The target is a DUF1484 domain-containing protein from Ralstonia, possibly a single domain of it. Its binding site is a mostly helical surface, rich in leucines and bordered by polar and charged side chains.

Target sequence: MREQTQSPQMLAFARQHQLIAQLAAQAGRIGKRAKPPVAATVRQLDTVSEQIHAMTEDTCARLLNVSTGLIGILQLLEVWSDRAWECRCLHCLLAPLKLELDGALNDVQGML

Starting minibinder, 75 residues: SPAYYRGRFMAAIMETKDALEDVAALLIEYMKYHGKDTSELEELWDRLFDAMEKGDIKEIQKLLDQVEEKVMELQ

In silico complex, binder last:
Amino acid sequence: MREQTQSPQMLAFARQHQLIAQLAAQAGRIGKRAKPPVAATVRQLDTVSEQIHAMTEDTCARLLNVSTGLIGILQLLEVWSDRAWECRCLHCLLAPLKLELDGALNDVQGML
Amino acid sequence: SPAYYRGRFMAAIMETKDALEDVAALLIEYMKYHGKDTSELEELWDRLFDAMEKGDIKEIQKLLDQVEEKVMELQ
Repeated sequence: MREQTQSPQMLAFARQHQLIAQLAAQAGRIGKRAKPPVAATVRQLDTVSEQIHAMTEDTCARLLNVSTGLIGILQLLEVWSDRAWECRCLHCLLAPLKLELDGALNDVQGML
Repeated sequence: SPAYYRGRFMAAIMETKDALEDVAALLIEYMKYHGKDTSELEELWDRLFDAMEKGDIKEIQKLLDQVEEKVMELQ
């Protein structure tokens, strides 16, 4: 199950987040000696890192929701065999998932 | 780094591809049962899955449109 296995890229993102958080904590410990623009920049970097993680997770979730919807359609069609195959039902069932998949793929393209 | 995001997105795309392959097989079976010539649709599906494996987003989107159009034509 991919959810339980961490890829090298996922480990790199987690390490990046840890390093940024460590830098922010170090800046806080010497904060009265650190220049205000440096401390503010460190906080902004931490916020950006957290936003990137959230955007990545949201985009991946959209892709996996399409997968879940497809599986649900397969299960529905198996239960509703002859009736579910009427002439216009296939497109009606699949079109919303295609729309969601196109949106998720646009999100992926915008993040690259 | 964009390279790190690519790995996460590729994993999600591959899971979607696996589910879509099952749907594609069922759709092909349905159209063959109703006497349709599915040879072009089968080729489009193969190209779509290849593009998904490669992560070629624009090609994926183009082929999704072509698959949709062909399905509508055959129905």

The binder's first helix runs along the target from around Ile52 and Thr56, past Leu63, Leu70 and Leu74, to Trp85 and Leu90. Its third helix meets the target between His91 and Gln109. All structures and outcomes here are computed, and none is measured in an experiment. Each step tests one swap in the binder against the baseline, the best design so far.

## Step 1: A12F

A12F is predicted to be very harmful. Ala12, in the binder's first helix, sits against target Cys60 and Leu63, and with phenylalanine there the binder cannot be placed reliably. The helices probably approach closely enough to admit a methyl group but not a ring.

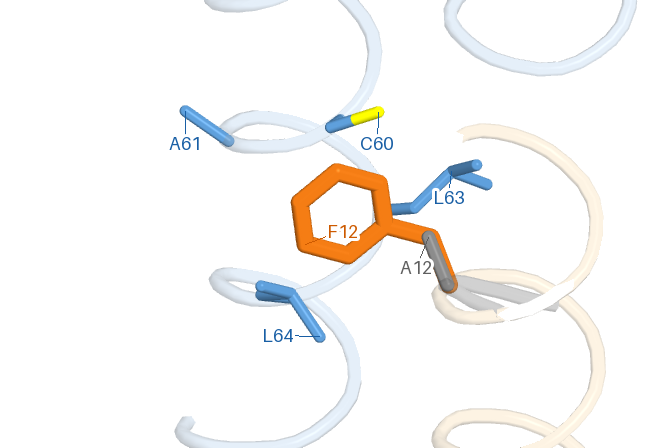
A12F laid onto the baseline pose, with the old side chain gray, the new one orange, and target Cys60, Leu63 and Leu64 blue. Dashes in these pictures mark polar contacts in a single prediction; a bond that most other predictions lack is treated as absent in the text.

## Step 2: F9Y

F9Y is predicted to be harmless but no improvement, so Phe9 stays. This first-helix ring touches target Thr56, Thr59, Cys60, Val108, Met111 and Leu112. Tyrosine keeps most of that patch and adds a hydrogen bond to Thr56, while binder Arg6 and Met10 take over contact with Leu112. The hydroxyl seems to fit without adding much.

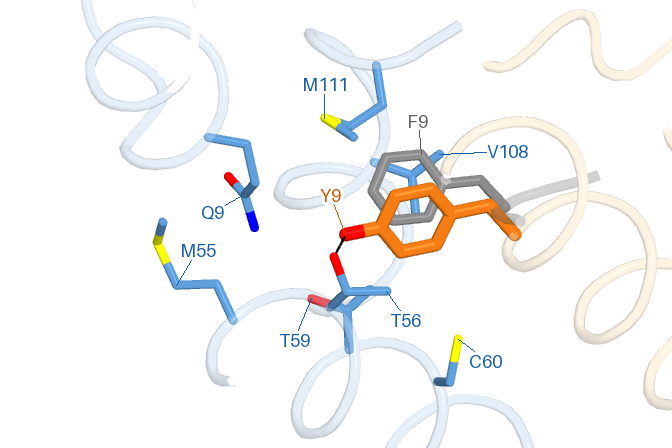
F9Y among target Thr56, Thr59, Cys60, Val108 and Met111.

## Step 3: T16Y

The calculation strongly disfavors T16Y. Binder Thr16, midway along the first helix, hydrogen-bonds to the backbone of target Leu63 and touches Val66. The tyrosine variant yields no dependable complex, which suggests that this position has little spare room.

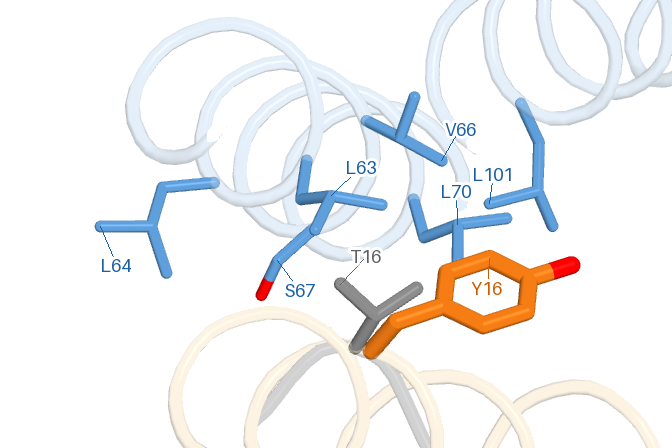
T16Y overlaid on the baseline pose, near target Leu63, Val66, Ser67 and Leu101.

## Step 4: V23Y

V23Y is about level by the score and is not kept. Binder Val23 rests on target Leu70 and Leu74. Tyrosine retains Leu70, trades Leu74 for Ile73 and Leu94, and hydrogen-bonds to the backbone of Leu90. This part of the first helix apparently has space for a ring, with gains and losses balancing out.

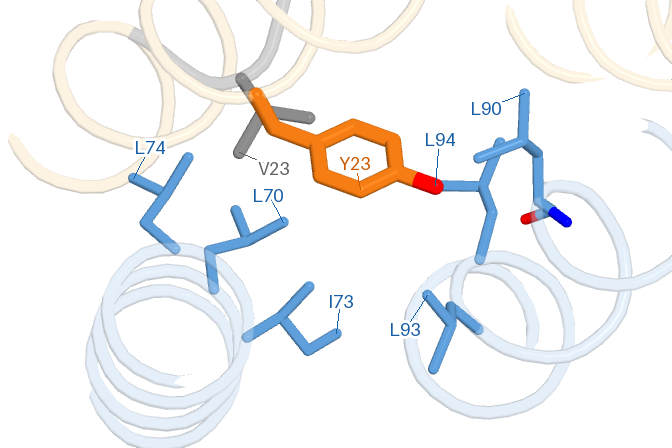
V23Y with target Leu70, Ile73, Leu74, Leu90 and Leu94.

## Step 5: D65P

D65P is far inferior by the score. Asp65, in the binder's third helix, forms a salt bridge with target Lys98, although it also lies near the like-charged Asp102. With proline, the binder's placement becomes uncertain. Proline removes the charge and lacks the backbone NH that a helix uses for hydrogen bonding, and either could matter.

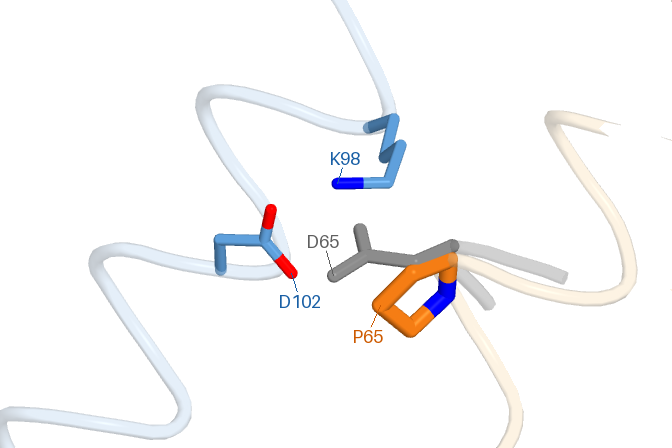
D65P beside target Lys98 and Asp102.

## Step 6: D65F

D65F is predicted to be harmful, and Asp65 remains. Phenylalanine suits a helix better than proline and removes any repulsion from target Asp102, yet it too gives no reliable complex. Both swaps give up the salt bridge to target Lys98, suggesting that this pairing outweighs the nearby like charge.

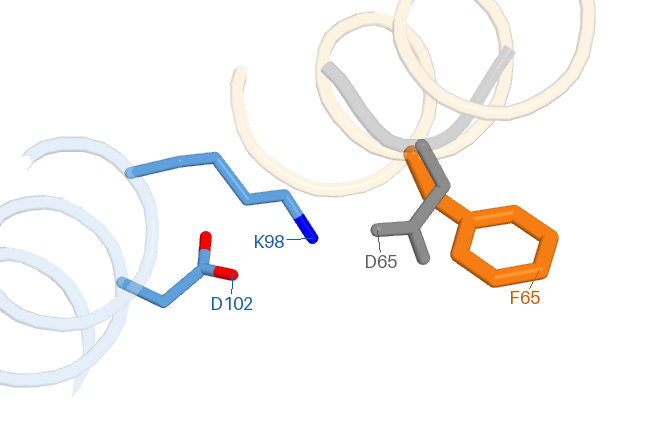
D65F beside target Lys98 and Asp102.

## Step 7: Y30I

The calculation favors Y30I, which joins the baseline. Tyr30, late in the binder's first helix, touches target Trp85 and Leu90, whereas isoleucine touches Leu77 and Trp85. The binder's last residue, Gln75, also gains contact with target Cys87 and His91. A smaller hydrophobic side chain may let this end of the binder settle closer.

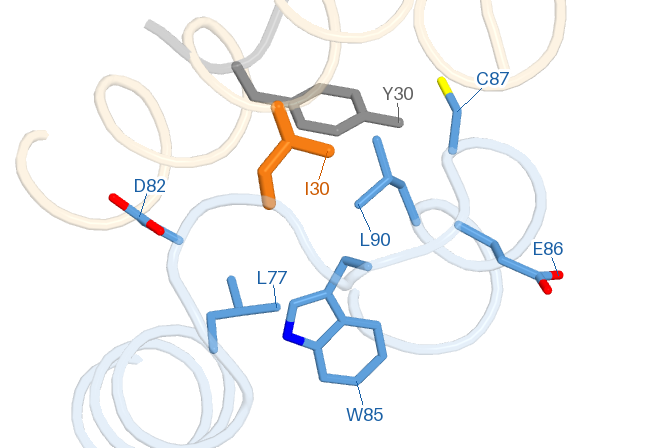
Y30I near target Leu77, Trp85, Cys87 and Leu90.

## Step 8: Y5F

Y5F is inferior to the new baseline by the score. Tyr5, early in the binder's first helix, lies against target Ile52 and Thr56. Phenylalanine keeps Thr56 but exchanges Ile52 for Met111, and distant binder Gln75 loses its packing against target His91. The hydroxyl has no identified hydrogen bond to the target, so the contacts do not fully explain the loss.

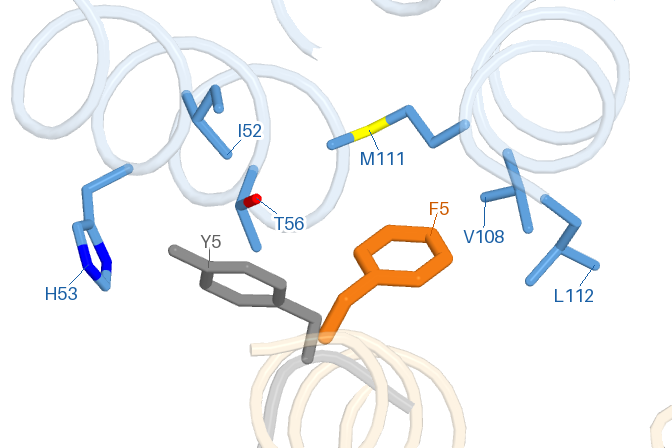
Y5F with target Ile52, Thr56 and Met111.

## Step 9: H34I

H34I is strongly disfavored by the calculation. At the end of the first helix, binder His34 hydrogen-bonds to the backbone of target Trp85 and touches Cys87. The isoleucine variant has no well-defined position on the target. Its side chain cannot make that bond, which may help anchor the helix.

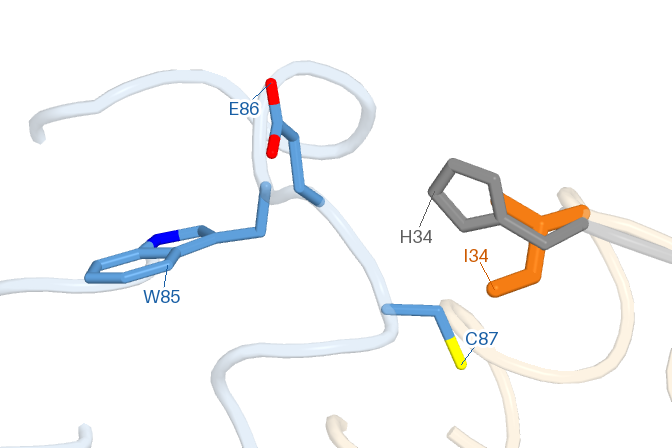
H34I laid onto the baseline pose, beside target Trp85, Glu86 and Cys87.

## Step 10: Q61K

The calculation is indifferent to Q61K, so Gln61 stays. This third-helix glutamine touches target Leu105 and hydrogen-bonds to Asn106 and the backbone of Asp102. Lysine preserves the Leu105 and Asn106 contacts and bonds to Gln109 in place of Asp102. One long, polar-tipped side chain seems able to stand in for the other.

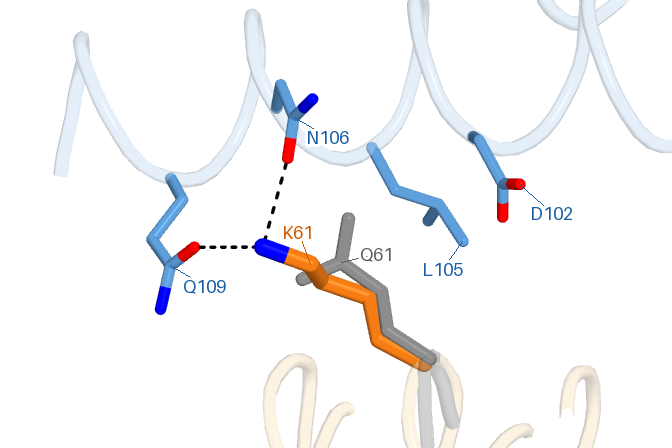
Q61K with target Asp102, Leu105, Asn106 and Gln109.

## Step 11: Q75W

Q75W is predicted to be very harmful. The binder's terminal Gln75 lies against target Cys87, Arg88 and His91 and hydrogen-bonds to the His91 backbone. With tryptophan, no trustworthy arrangement emerges. The rigid ring is probably too bulky or unable to reproduce the polar contact.

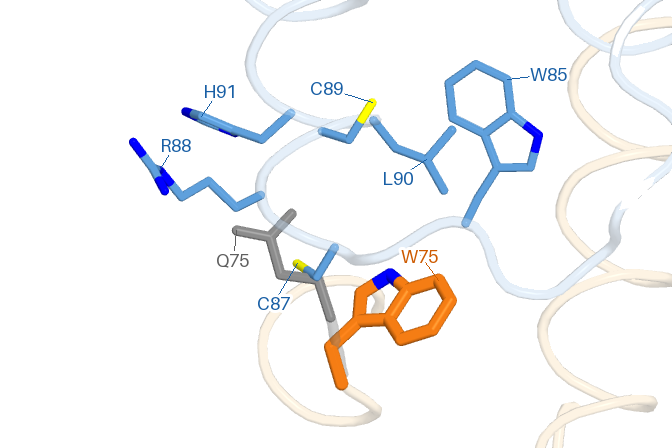
Q75W near target Cys87, Arg88 and His91.

## Step 12: F9S

By the score, F9S is inferior. In the baseline, binder Phe9 spans target Thr56, Thr59, Cys60, Val108 and Met111, while serine reaches only Val108. Binder Gln75 also loses its packing against target His91. Since tyrosine is tolerated here, the likely cost is the missing ring and the surface it covers.

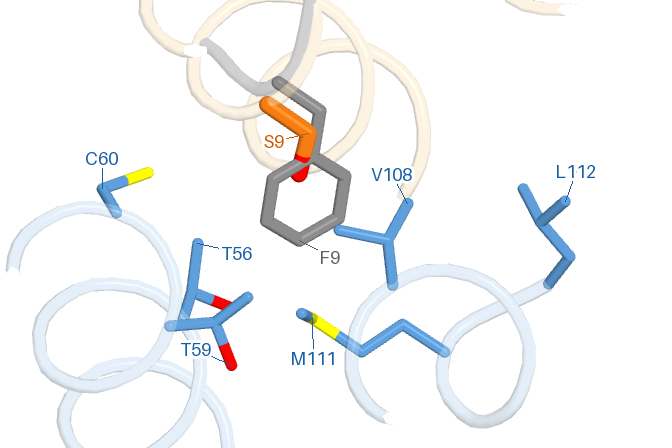
F9S among target Thr56, Thr59, Cys60, Val108 and Met111.

## Step 13: D22E

D22E is predicted to be harmless, with no gain, and the baseline stands. Aspartate and glutamate both touch target Leu74 from the first helix. The charge is unchanged, and the extra methylene finds no new partner.

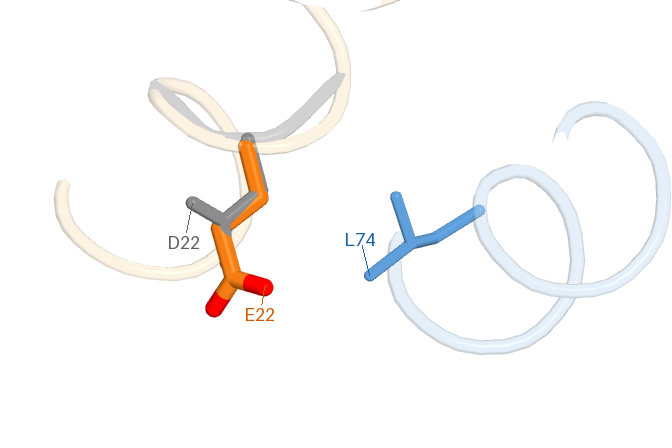
D22E beside target Leu74.

## Step 14: T16V

T16V is predicted to be helpful and is carried forward with Y30I. Threonine's hydrogen bond to the backbone of target Leu63 disappears, but valine contacts Leu63 and Leu101 as well as Val66. Binder Ile13 also reaches target Leu105, and binder Glu15 gains a backbone hydrogen bond with target Ser67.

Valine has nearly the shape of threonine, with a methyl replacing the hydroxyl. It probably matches these nonpolar surroundings while avoiding the bulk of tyrosine.

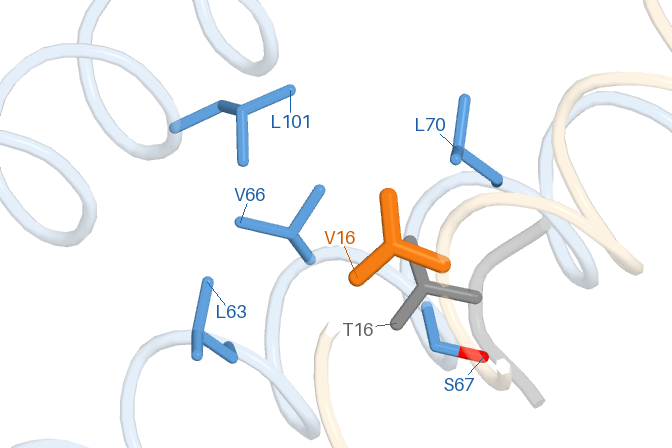
T16V among target Leu63, Val66, Ser67 and Leu101.

## Step 15: Q75M

The calculation heavily disfavors Q75M. Methionine still touches target Cys87, Arg88 and His91, but loses the hydrogen bonds that Gln75 now makes to the Arg88 and His91 backbones. Binder Arg8, Met31 and His34 also lose contact with target Cys60, Leu90 and Cys87, respectively. Together with Q75W, this suggests that the position depends on hydrogen bonding, and that similar size is not enough.

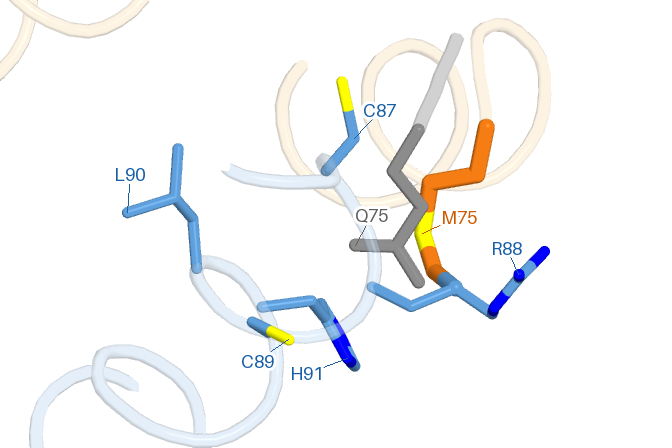
Q75M near target Cys87, Arg88 and His91.

## Step 16: L26K

L26K is superior by the score and is kept. Leu26, in the binder's first helix, touches target Leu74 and Leu77. Lysine holds both and extends to Glu78. Its hydrocarbon stem probably does leucine's job while its positive tip complements the glutamate, although no salt bridge is identified.

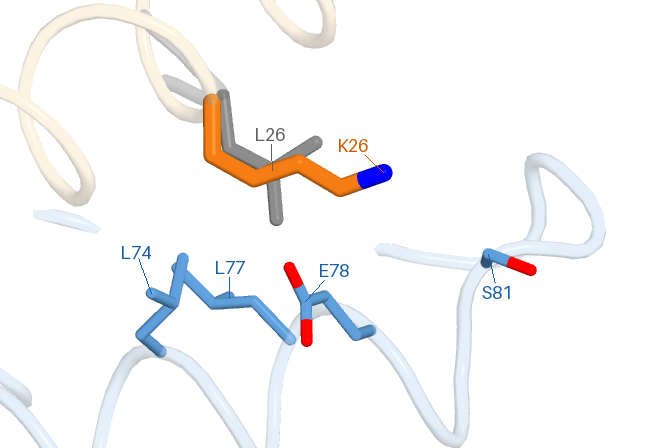
L26K with target Leu74, Leu77 and Glu78.

## The resulting design and the target's preferences

The best design is T16V/L26K/Y30I, which is far superior to the start by the score and has a confidently predicted interface.

Final sequence: SPAYYRGRFMAAIMEVKDALEDVAAKLIEIMKYHGKDTSELEELWDRLFDAMEKGDIKEIQKLLDQVEEKVMELQ

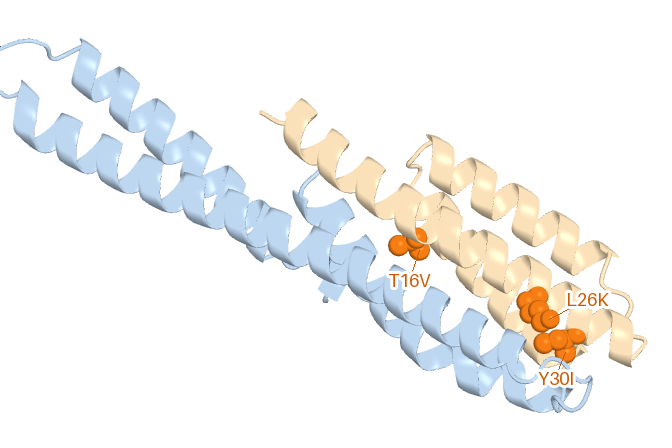
The whole final complex, with the target pale blue, the binder pale orange and the side chains changed by T16V/L26K/Y30I as orange spheres.

The predictions favor a first helix whose side chains are sized to the target's hydrophobic surface. That means tyrosine at binder position 5, an aromatic ring at 9, a small alanine at 12, and compact nonpolar residues such as Val16 and Ile30. Lysine is preferred to leucine at 26, where the target's leucines give way to Glu78. From the third helix, binder Ile57, Ile60 and Leu64 cover the patch around target Leu101 and Leu105, though no swap tests them.

The predictions also favor keeping the binder's polar anchors: His34 and Gln75 for hydrogen bonds to the target backbone, and Asp65 opposite target Lys98. Binder positions 22, 23 and 61 tolerate the alternatives tried, without benefit. The changes predicted to be worth avoiding are large rings at 12 or 16, loss of the ring at 9 or the hydroxyl at 5, proline at 65, and hydrophobic replacements for the polar anchors.